# Minibinder variants against a Pontibacter 2Fe-2S protein

The target is a 2Fe-2S iron-sulfur cluster-binding protein from Pontibacter.

Target sequence: MKKDIKVTVRVYGQEHVLETYDGEYRNLMMLLYDKIYIDEFGECKGVGRCGTCHVHVLRAPAGLVFHDGVEHTTLSRLGNTNETSHLACQIMVDRHINGLEVEVVEGSGGGY

Starting binder sequence: PNYDNLTDEQLEEFYRNAEYYMEEAKREGKDPMKVRDAKIYVKNYLRGKEEGRASPESLRRIKRKAVEAIREYLAEQ

All structures and outcomes here are computed rather than measured, so every statement about binding is a prediction from a modeled interface.

## 1. Asp37 to Phe

Asp37, in the binder's second helix, forms a salt bridge with target Arg26 and rests against target Met30. Replacing it with Phe is predicted to be very harmful, and the starting design stays. The variant has no reliable binding pose. Phe cannot pair with the arginine's charge, and its ring may be too bulky for the space.

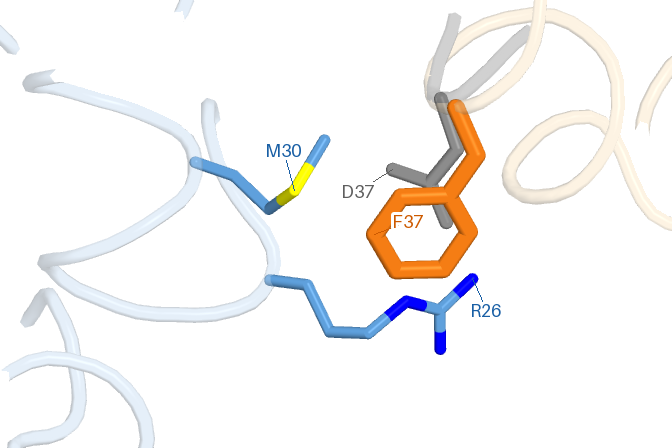
Asp37 to Phe, overlaid on the earlier design's pose near target Arg26 and Met30, with the old side chain gray, the new one orange and target residues blue. Dashes in these pictures mark polar contacts in a single prediction; the text follows the consensus of the predictions, so the two can differ.

## 2. Ile40 to Thr and Glu68 to Tyr

Binder Ile40, in helix 2, packs against target Tyr25, Met30, Tyr33 and Asp34, while Glu68, in helix 3, pairs with target Lys45. The two replacements together are predicted to be harmless but bring no gain, and neither is kept.

Thr40 loses Tyr25, retains the other three partners and hydrogen bonds to Asp34. Binder Arg36 now lies against Tyr25, and Tyr68 packs on Lys45 in place of the salt bridge. These gains may offset the losses.

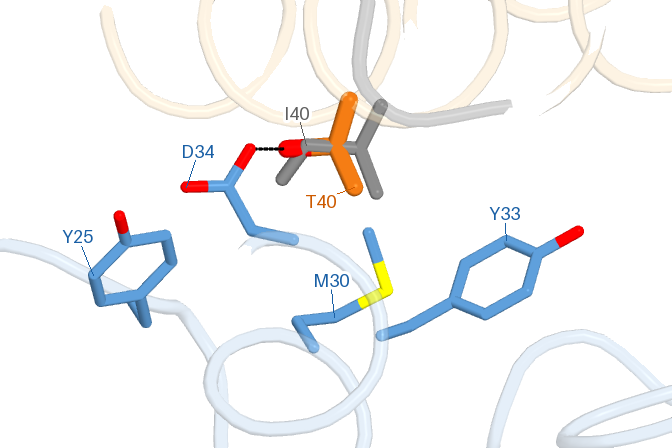
Ile40 to Thr, with target Tyr25, Met30, Tyr33 and Asp34.

## 3. Pro1 to Gln and Met33 to Phe

Pro1, at the binder's N-terminus, has no stable contact with the target, and Met33, in helix 2, leans on target Arg26. This variant is predicted to be helpful and becomes the best design so far.

Phe33 spreads across target Gly23, Tyr25 and Arg26, while Gln1 stays out of contact. A flat ring covering more of this loop is the likelier explanation, though the two replacements are not tested separately.

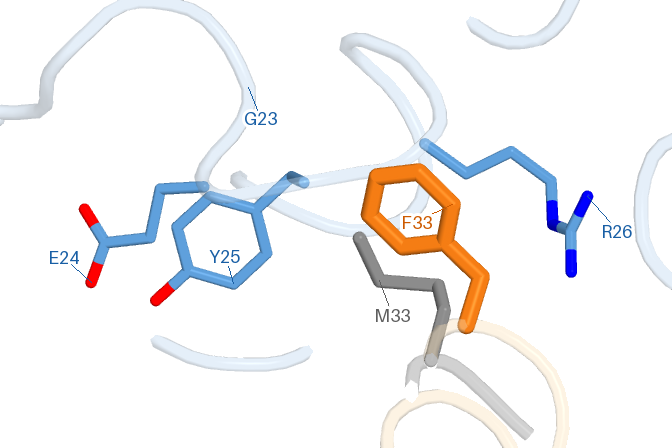
Met33 to Phe, with the target loop from Gly23 to Arg26.

## 4. Phe33 to Ile

Binder Phe33 covers target Gly23, Tyr25 and Arg26. Putting Ile there is predicted to be harmful, so Phe stays. Ile33 only grazes Arg26, and a salt bridge from binder Asp31 to that arginine disappears. Hydrophobicity alone seems insufficient: the short, branched side chain lacks the ring's reach and flat face.

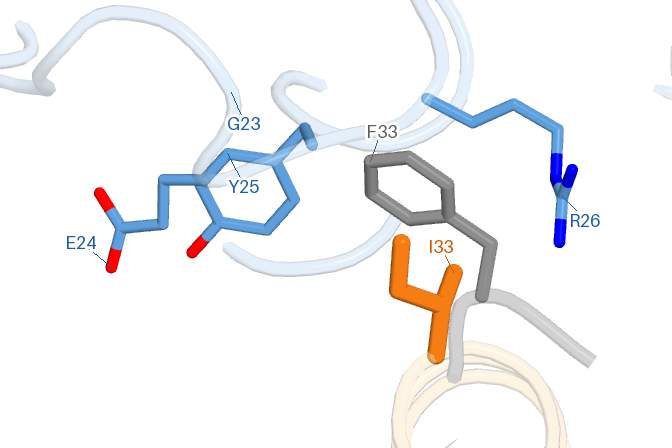
Phe33 to Ile, with target Gly23, Glu24, Tyr25 and Arg26.

## 5. Ile40 to Asn and Arg61 to His

Binder Ile40 sits among target Tyr25, Met30, Tyr33 and Asp34, and Arg61, in helix 3, forms a salt bridge with target Glu40. The pair is predicted to be severely harmful and is dropped. No dependable pose emerges. Asn may fit poorly against the methionine and aromatic rings, and His is shorter than Arg and mostly uncharged, so either could be responsible.

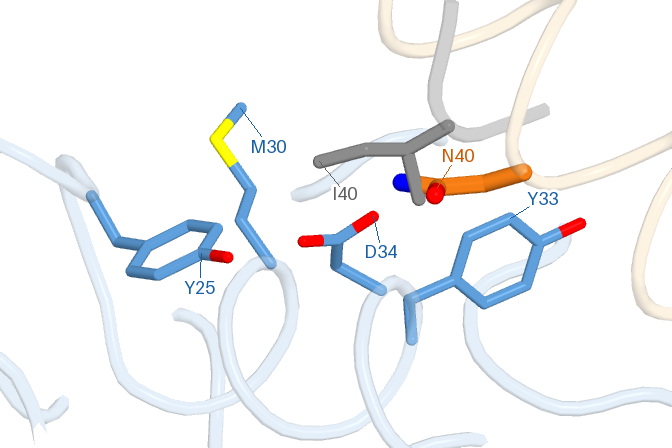
Ile40 to Asn, with target Tyr25, Met30, Tyr33 and Asp34.

## 6. Ser58 to His and Glu72 to Arg

In binder helix 3, Ser58 hydrogen bonds to target Asp39 and Glu72 pairs with target Lys45. Changing both is predicted to be harmful, and the best design so far stands.

His58 packs against target Glu40 and Glu43 and hydrogen bonds to the latter, while Arg72 finds no lasting partner. Binder Arg61 loses its salt bridge to Glu40. Binder Lys65 loses its bonds to the target's Phe41 backbone and Glu43 side chain, gaining one to the Glu43 backbone. The larger His may disturb this network, and a positive charge near Lys45 is probably unfavorable too.

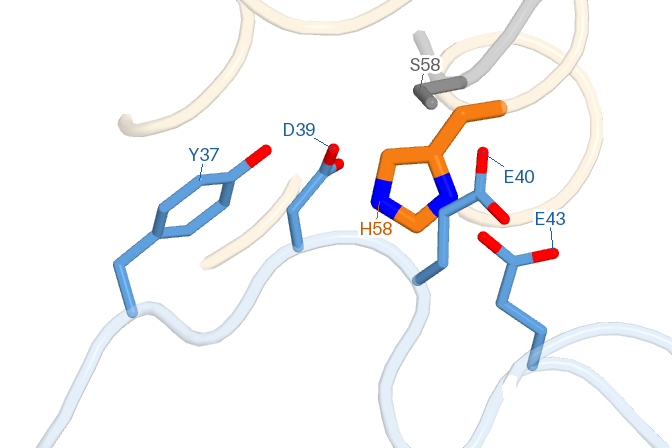
Ser58 to His, with target Tyr37, Asp39, Glu40 and Glu43.

## 7. Lys65 to Asn

Lys65, in binder helix 3, hydrogen bonds to the backbone of target Phe41, forms a salt bridge with target Glu43, and packs against Glu43 and Lys45. Asn is predicted to be helpful here and is carried forward.

Asn65 hydrogen bonds to the Glu43 backbone and still touches Lys45. Binder Tyr41 gains a bond to the backbone of target Gly42, and binder Arg53 packs on target Tyr12. A short, neutral amide may let the loop settle closer while removing a like charge beside Lys45, apparently outweighing the lost salt bridge.

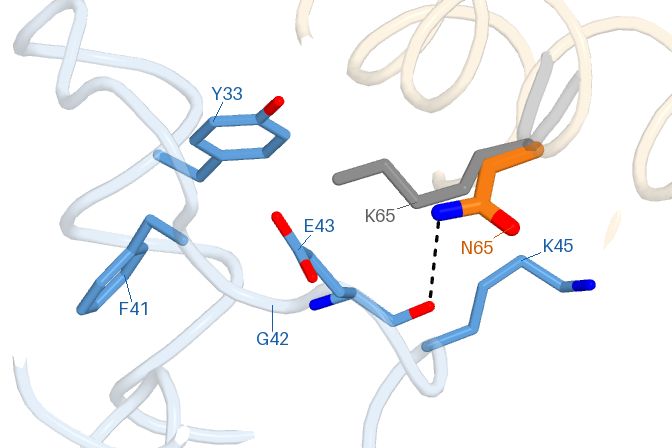
Lys65 to Asn, with target Phe41, Gly42, Glu43 and Lys45.

## 8. Ser58 to Arg and Ile70 to Val

Binder Ser58 bonds to target Asp39, while Ile70, further along helix 3, makes no consistent target contact. The prediction is that this pair is harmful, and it is set aside.

Arg58 reaches the target's Ile38 backbone and Glu43 side chain, binder Arg36 gains a salt bridge with target Glu24, and Val70 stays out of contact. However, three contacts from helix 2 to the target disappear: Tyr41 to the Gly42 backbone, Asn44 to Tyr37, and Arg47 to the Tyr33 backbone. The long arginine may shift how that helix sits.

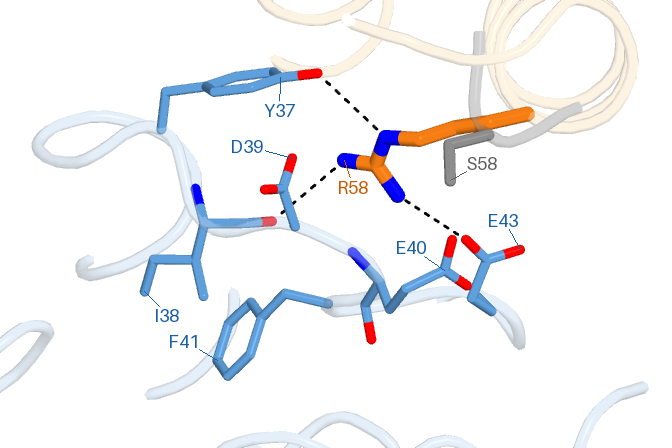
Ser58 to Arg, with target residues including Ile38, Asp39 and Glu43.

## 9. Phe33 to Glu

The ring of binder Phe33 lies over target Gly23, Tyr25 and Arg26. Glu in its place is predicted to be harmful, and Phe is retained. Glu33 forms a salt bridge with Arg26 but gives up the packing. Broad coverage of this loop appears to be worth more than another charge pair with an arginine that binder Asp37 already engages.

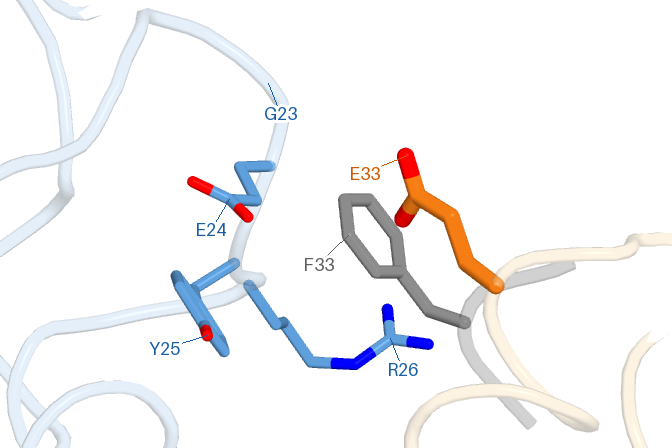
Phe33 to Glu, with target Gly23, Glu24, Tyr25 and Arg26.

## 10. Asn5 to Glu and Met22 to Ile

Neither Asn5, in the binder's opening loop, nor Met22, in helix 1, is in regular contact with the target. Together the replacements are predicted to be helpful, and both enter the best design so far. The new residues also stay off the target, so contacts do not explain the gain. An effect on the binder's own fold is possible.

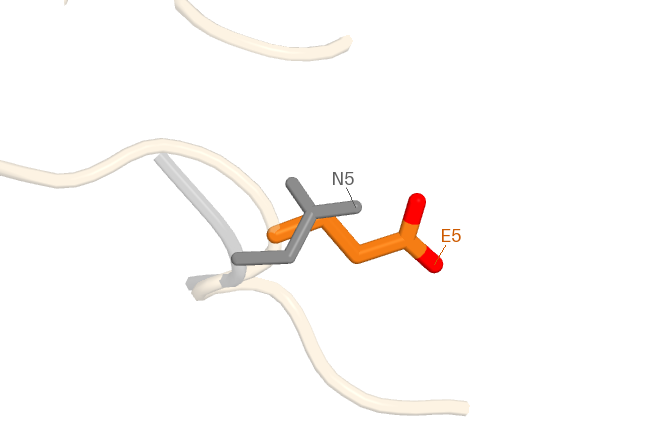
Asn5 to Glu, with no target residue close enough to be drawn.

## 11. Gly48 to Ala and Ser58 to Arg

Gly48, in binder helix 2, just brushes target Tyr37, and Ser58 bonds to target Asp39. This combination is predicted to be harmful and is not adopted.

Ala48 still only brushes Tyr37, and Arg58 forms salt bridges with target Asp39 and Glu40. Binder Asn44 no longer packs against Tyr37, which either enlarged side chain might cause.

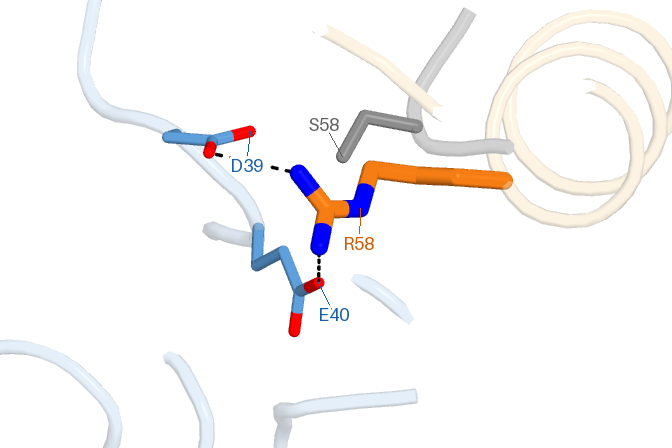
Ser58 to Arg, with target Asp39 and Glu40.

## 12. Glu51 to Ala and Ser58 to Arg

Glu51, in binder helix 2, has no steady partner on the target, whereas Ser58 has its hydrogen bond to target Asp39. The variant is predicted to be harmful, leaving the best design so far unchanged.

Ala51 remains out of contact. Arg58 engages target Asp39, Glu40, Glu43 and the Phe41 backbone, and binder Arg36 gains a bond to the target's Gly23 backbone. Yet binder Tyr41 loses target Gly42, and binder Asn44 loses target Tyr37. The arginine's contacts again seem to come at the expense of helix 2.

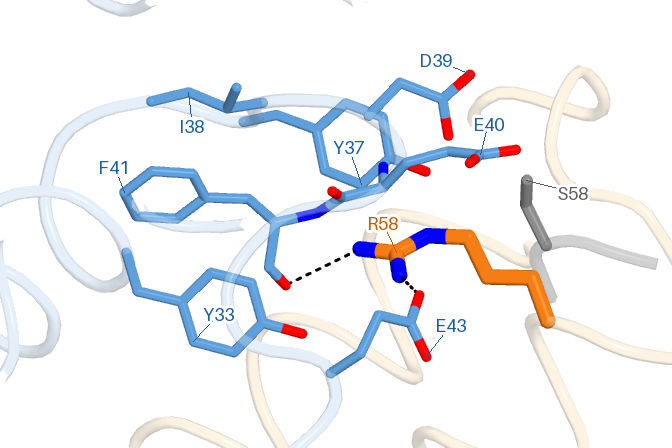
Ser58 to Arg, with target residues including Tyr37, Asp39, Glu40, Phe41 and Glu43.

## 13. Ile40 to His and Arg61 to His

Binder Ile40 nestles against target Tyr25, Met30, Tyr33 and Asp34, and binder Arg61 now packs and pairs with target Glu43. Histidine at both positions is predicted to be very harmful, and neither is kept. The model cannot place the variant with confidence. A rigid, polar ring may not fit at position 40, but its effect cannot be separated from the loss of Arg61's charge.

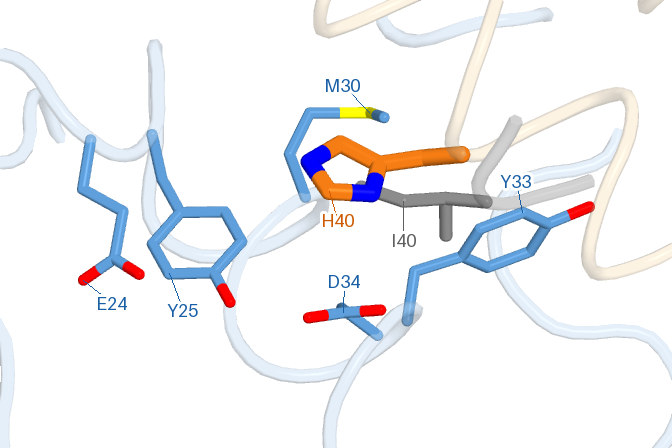
Ile40 to His, with target Glu24, Tyr25, Met30, Tyr33 and Asp34.

## 14. Ile40 to Val and Ile62 to Leu

Binder Ile40 contacts target Tyr25, Met30, Tyr33 and Asp34, while Ile62, in helix 3, lightly touches target Tyr33 and Tyr37. These conservative replacements are predicted to be harmful together, so both isoleucines stay.

Val40 no longer reaches Tyr25, and Leu62 touches as lightly as before. Binder Asn44 loses target Tyr37, and binder Arg47 loses the target's Asp34 backbone. Val shortens the side chain as Thr does, but cannot add a hydrogen bond, which may explain the difference. Leu62 could also contribute.

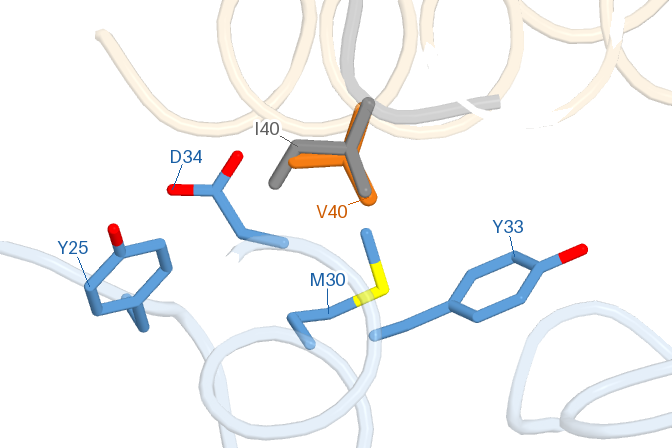
Ile40 to Val, with target Tyr25, Met30, Tyr33 and Asp34.

## 15. Gly48 to Ala

Binder Gly48 makes only glancing contact with target Tyr37. On its own, Ala is predicted to be harmful, and Gly remains. The new methyl group packs on Tyr37, but binder Asn44 loses its contact with that ring and binder Arg61 stops packing against target Glu43. Although Ala usually suits a helix better, Gly here probably leaves the tyrosine room to approach Asn44.

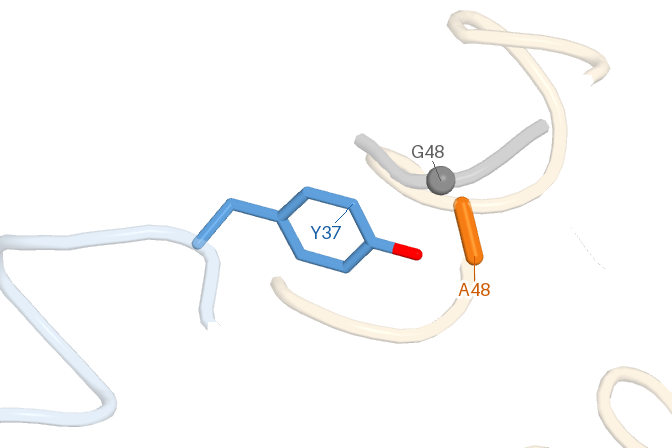
Gly48 to Ala, with target Tyr37.

## 16. Ile40 to Gly and Asn44 to Ile

Binder Ile40 packs against target Tyr25, Met30, Tyr33 and Asp34. One helical turn along, Asn44 bonds to the backbone of target Tyr33 and packs on Tyr33 and Tyr37. Replacing both is predicted to be highly harmful, and the variant is discarded. It has no convincing pose. Gly removes a central packing side chain and Ile cannot make the amide's hydrogen bond, and either loss could undo the fit.

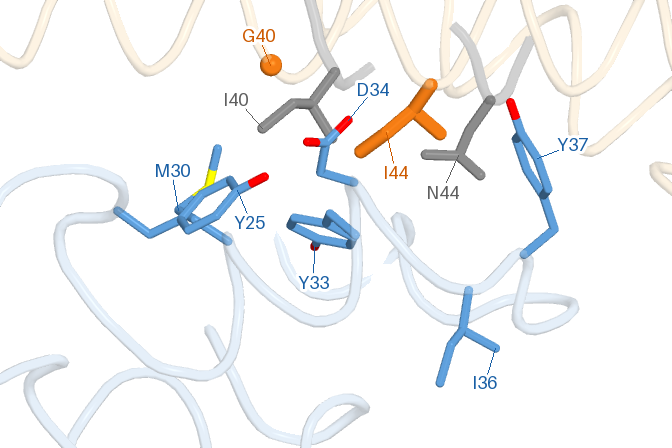
Ile40 to Gly and Asn44 to Ile, with target residues including Met30, Tyr33, Asp34 and Tyr37.

## 17. Ile40 to Met and Asn44 to His

Binder Ile40 and Asn44 both rest on target Tyr33, with Ile40 also touching Tyr25, Met30 and Asp34, and Asn44 touching Tyr37 and bonding to the Tyr33 backbone. Met and His here are predicted to be very harmful, so the original pair stays. The pose is again unresolved. Met remains hydrophobic and His can hydrogen bond, which suggests that shape matters at one or both positions.

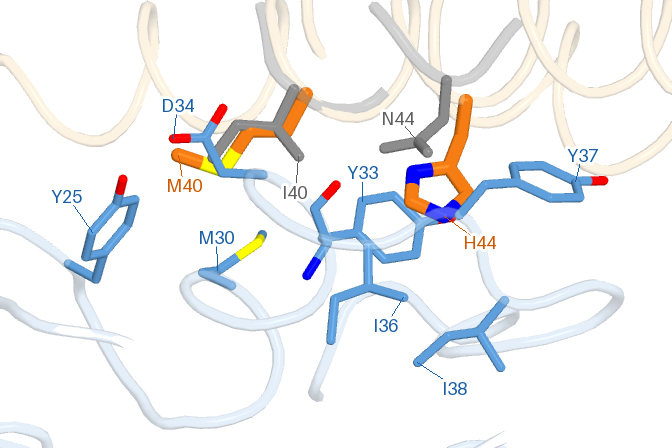
Ile40 to Met and Asn44 to His, with target residues including Met30, Tyr33, Asp34 and Tyr37.

## 18. Ser58 to Arg

Binder Ser58, hydrogen bonded to target Asp39, is here the only residue replaced. Arg is predicted to be harmful, and Ser is kept.

Arg58 forms salt bridges with target Asp39 and Glu43, hydrogen bonds to target Tyr33 and the Phe41 backbone, and packs on Glu40 and Glu43. As in every Arg58 variant, binder Asn44 loses target Tyr37. The charge suits this acidic loop, but the bulk probably disturbs the neighboring fit.

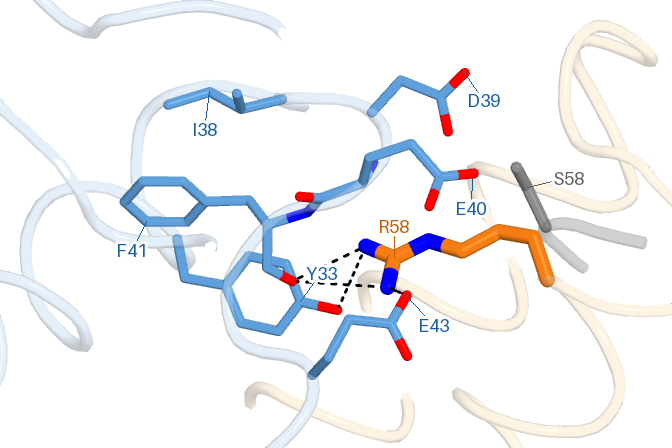
Ser58 to Arg, with target residues including Tyr33, Asp39, Glu40, Phe41 and Glu43.

## 19. Val35 to Ala

Val35 lies in binder helix 2 without a persistent target contact. Ala is predicted to be helpful and is kept. It does not touch the target either, so contacts offer no explanation. Ala favors helices more than Val does and may steady the helix that carries much of the interface.

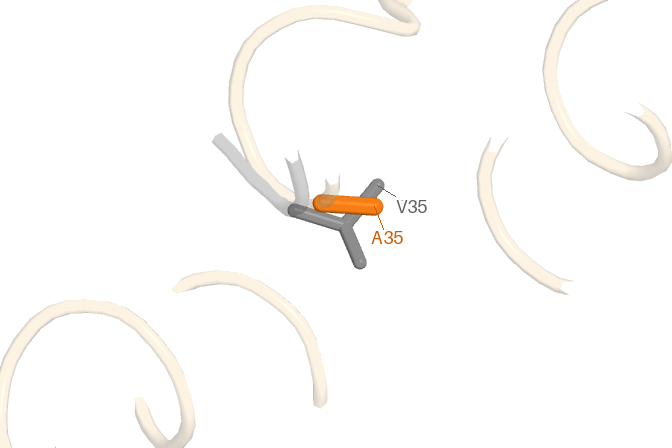
Val35 to Ala, with no target residue near enough to be drawn.

## The final design

The best design overall carries Pro1 to Gln, Asn5 to Glu, Met22 to Ile, Met33 to Phe, Val35 to Ala and Lys65 to Asn. It has a confidently modeled interface and is predicted to bind far better than the starting design.

Final binder sequence: QNYDELTDEQLEEFYRNAEYYIEEAKREGKDPFKARDAKIYVKNYLRGKEEGRASPESLRRIKRNAVEAIREYLAEQ

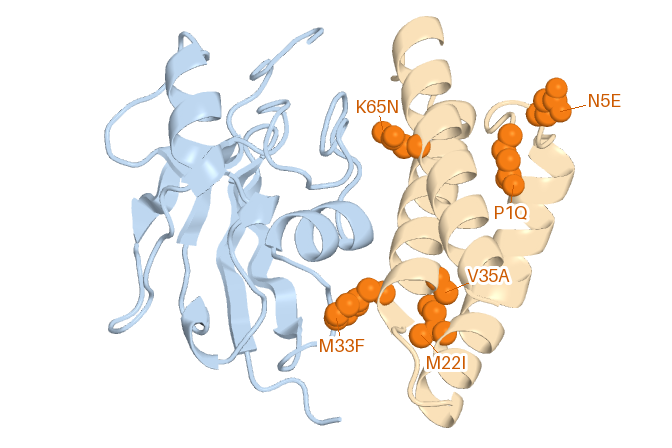
The whole final complex, with the target pale blue, the binder pale orange and side chains that differ from the start as orange spheres.

## What this target wants from a binder

The predictions favor a binder whose helix 2 lies across the target's Gly23 to Arg26 loop and its helical Met30, Tyr33 and Asp34. At binder position 33 they prefer an aromatic ring to Ile or Glu, and at 37 an acid paired with target Arg26 to a bulky ring. Ile40 is the safest central residue, with Thr tolerated in one combination. Asn44 supplies a backbone hydrogen bond and packs on target Tyr33 and Tyr37, with Gly48 apparently leaving it room. Binder Arg36, Lys43 and Arg47 bond to the target backbone, and Tyr41 both packs and hydrogen bonds, though none of these four is varied.

On helix 3, the predictions favor a small Ser58 against target Asp39, Arg61 against target Glu40 and Glu43, and a short, neutral Asn65 against the Glu43 backbone. Binder Glu68 and Glu72 complement target Lys45, although Tyr68 is tolerated alongside Thr40.

They disfavor large side chains at 58, even a methyl at 48, and probably positive charge near target Lys45. Changing Ile40 together with Asn44 or Arg61 loses the modeled pose in every case tried. Added contacts are a poor guide when existing ones are displaced, and replacements away from the interface, such as Ala35, can also improve predicted binding.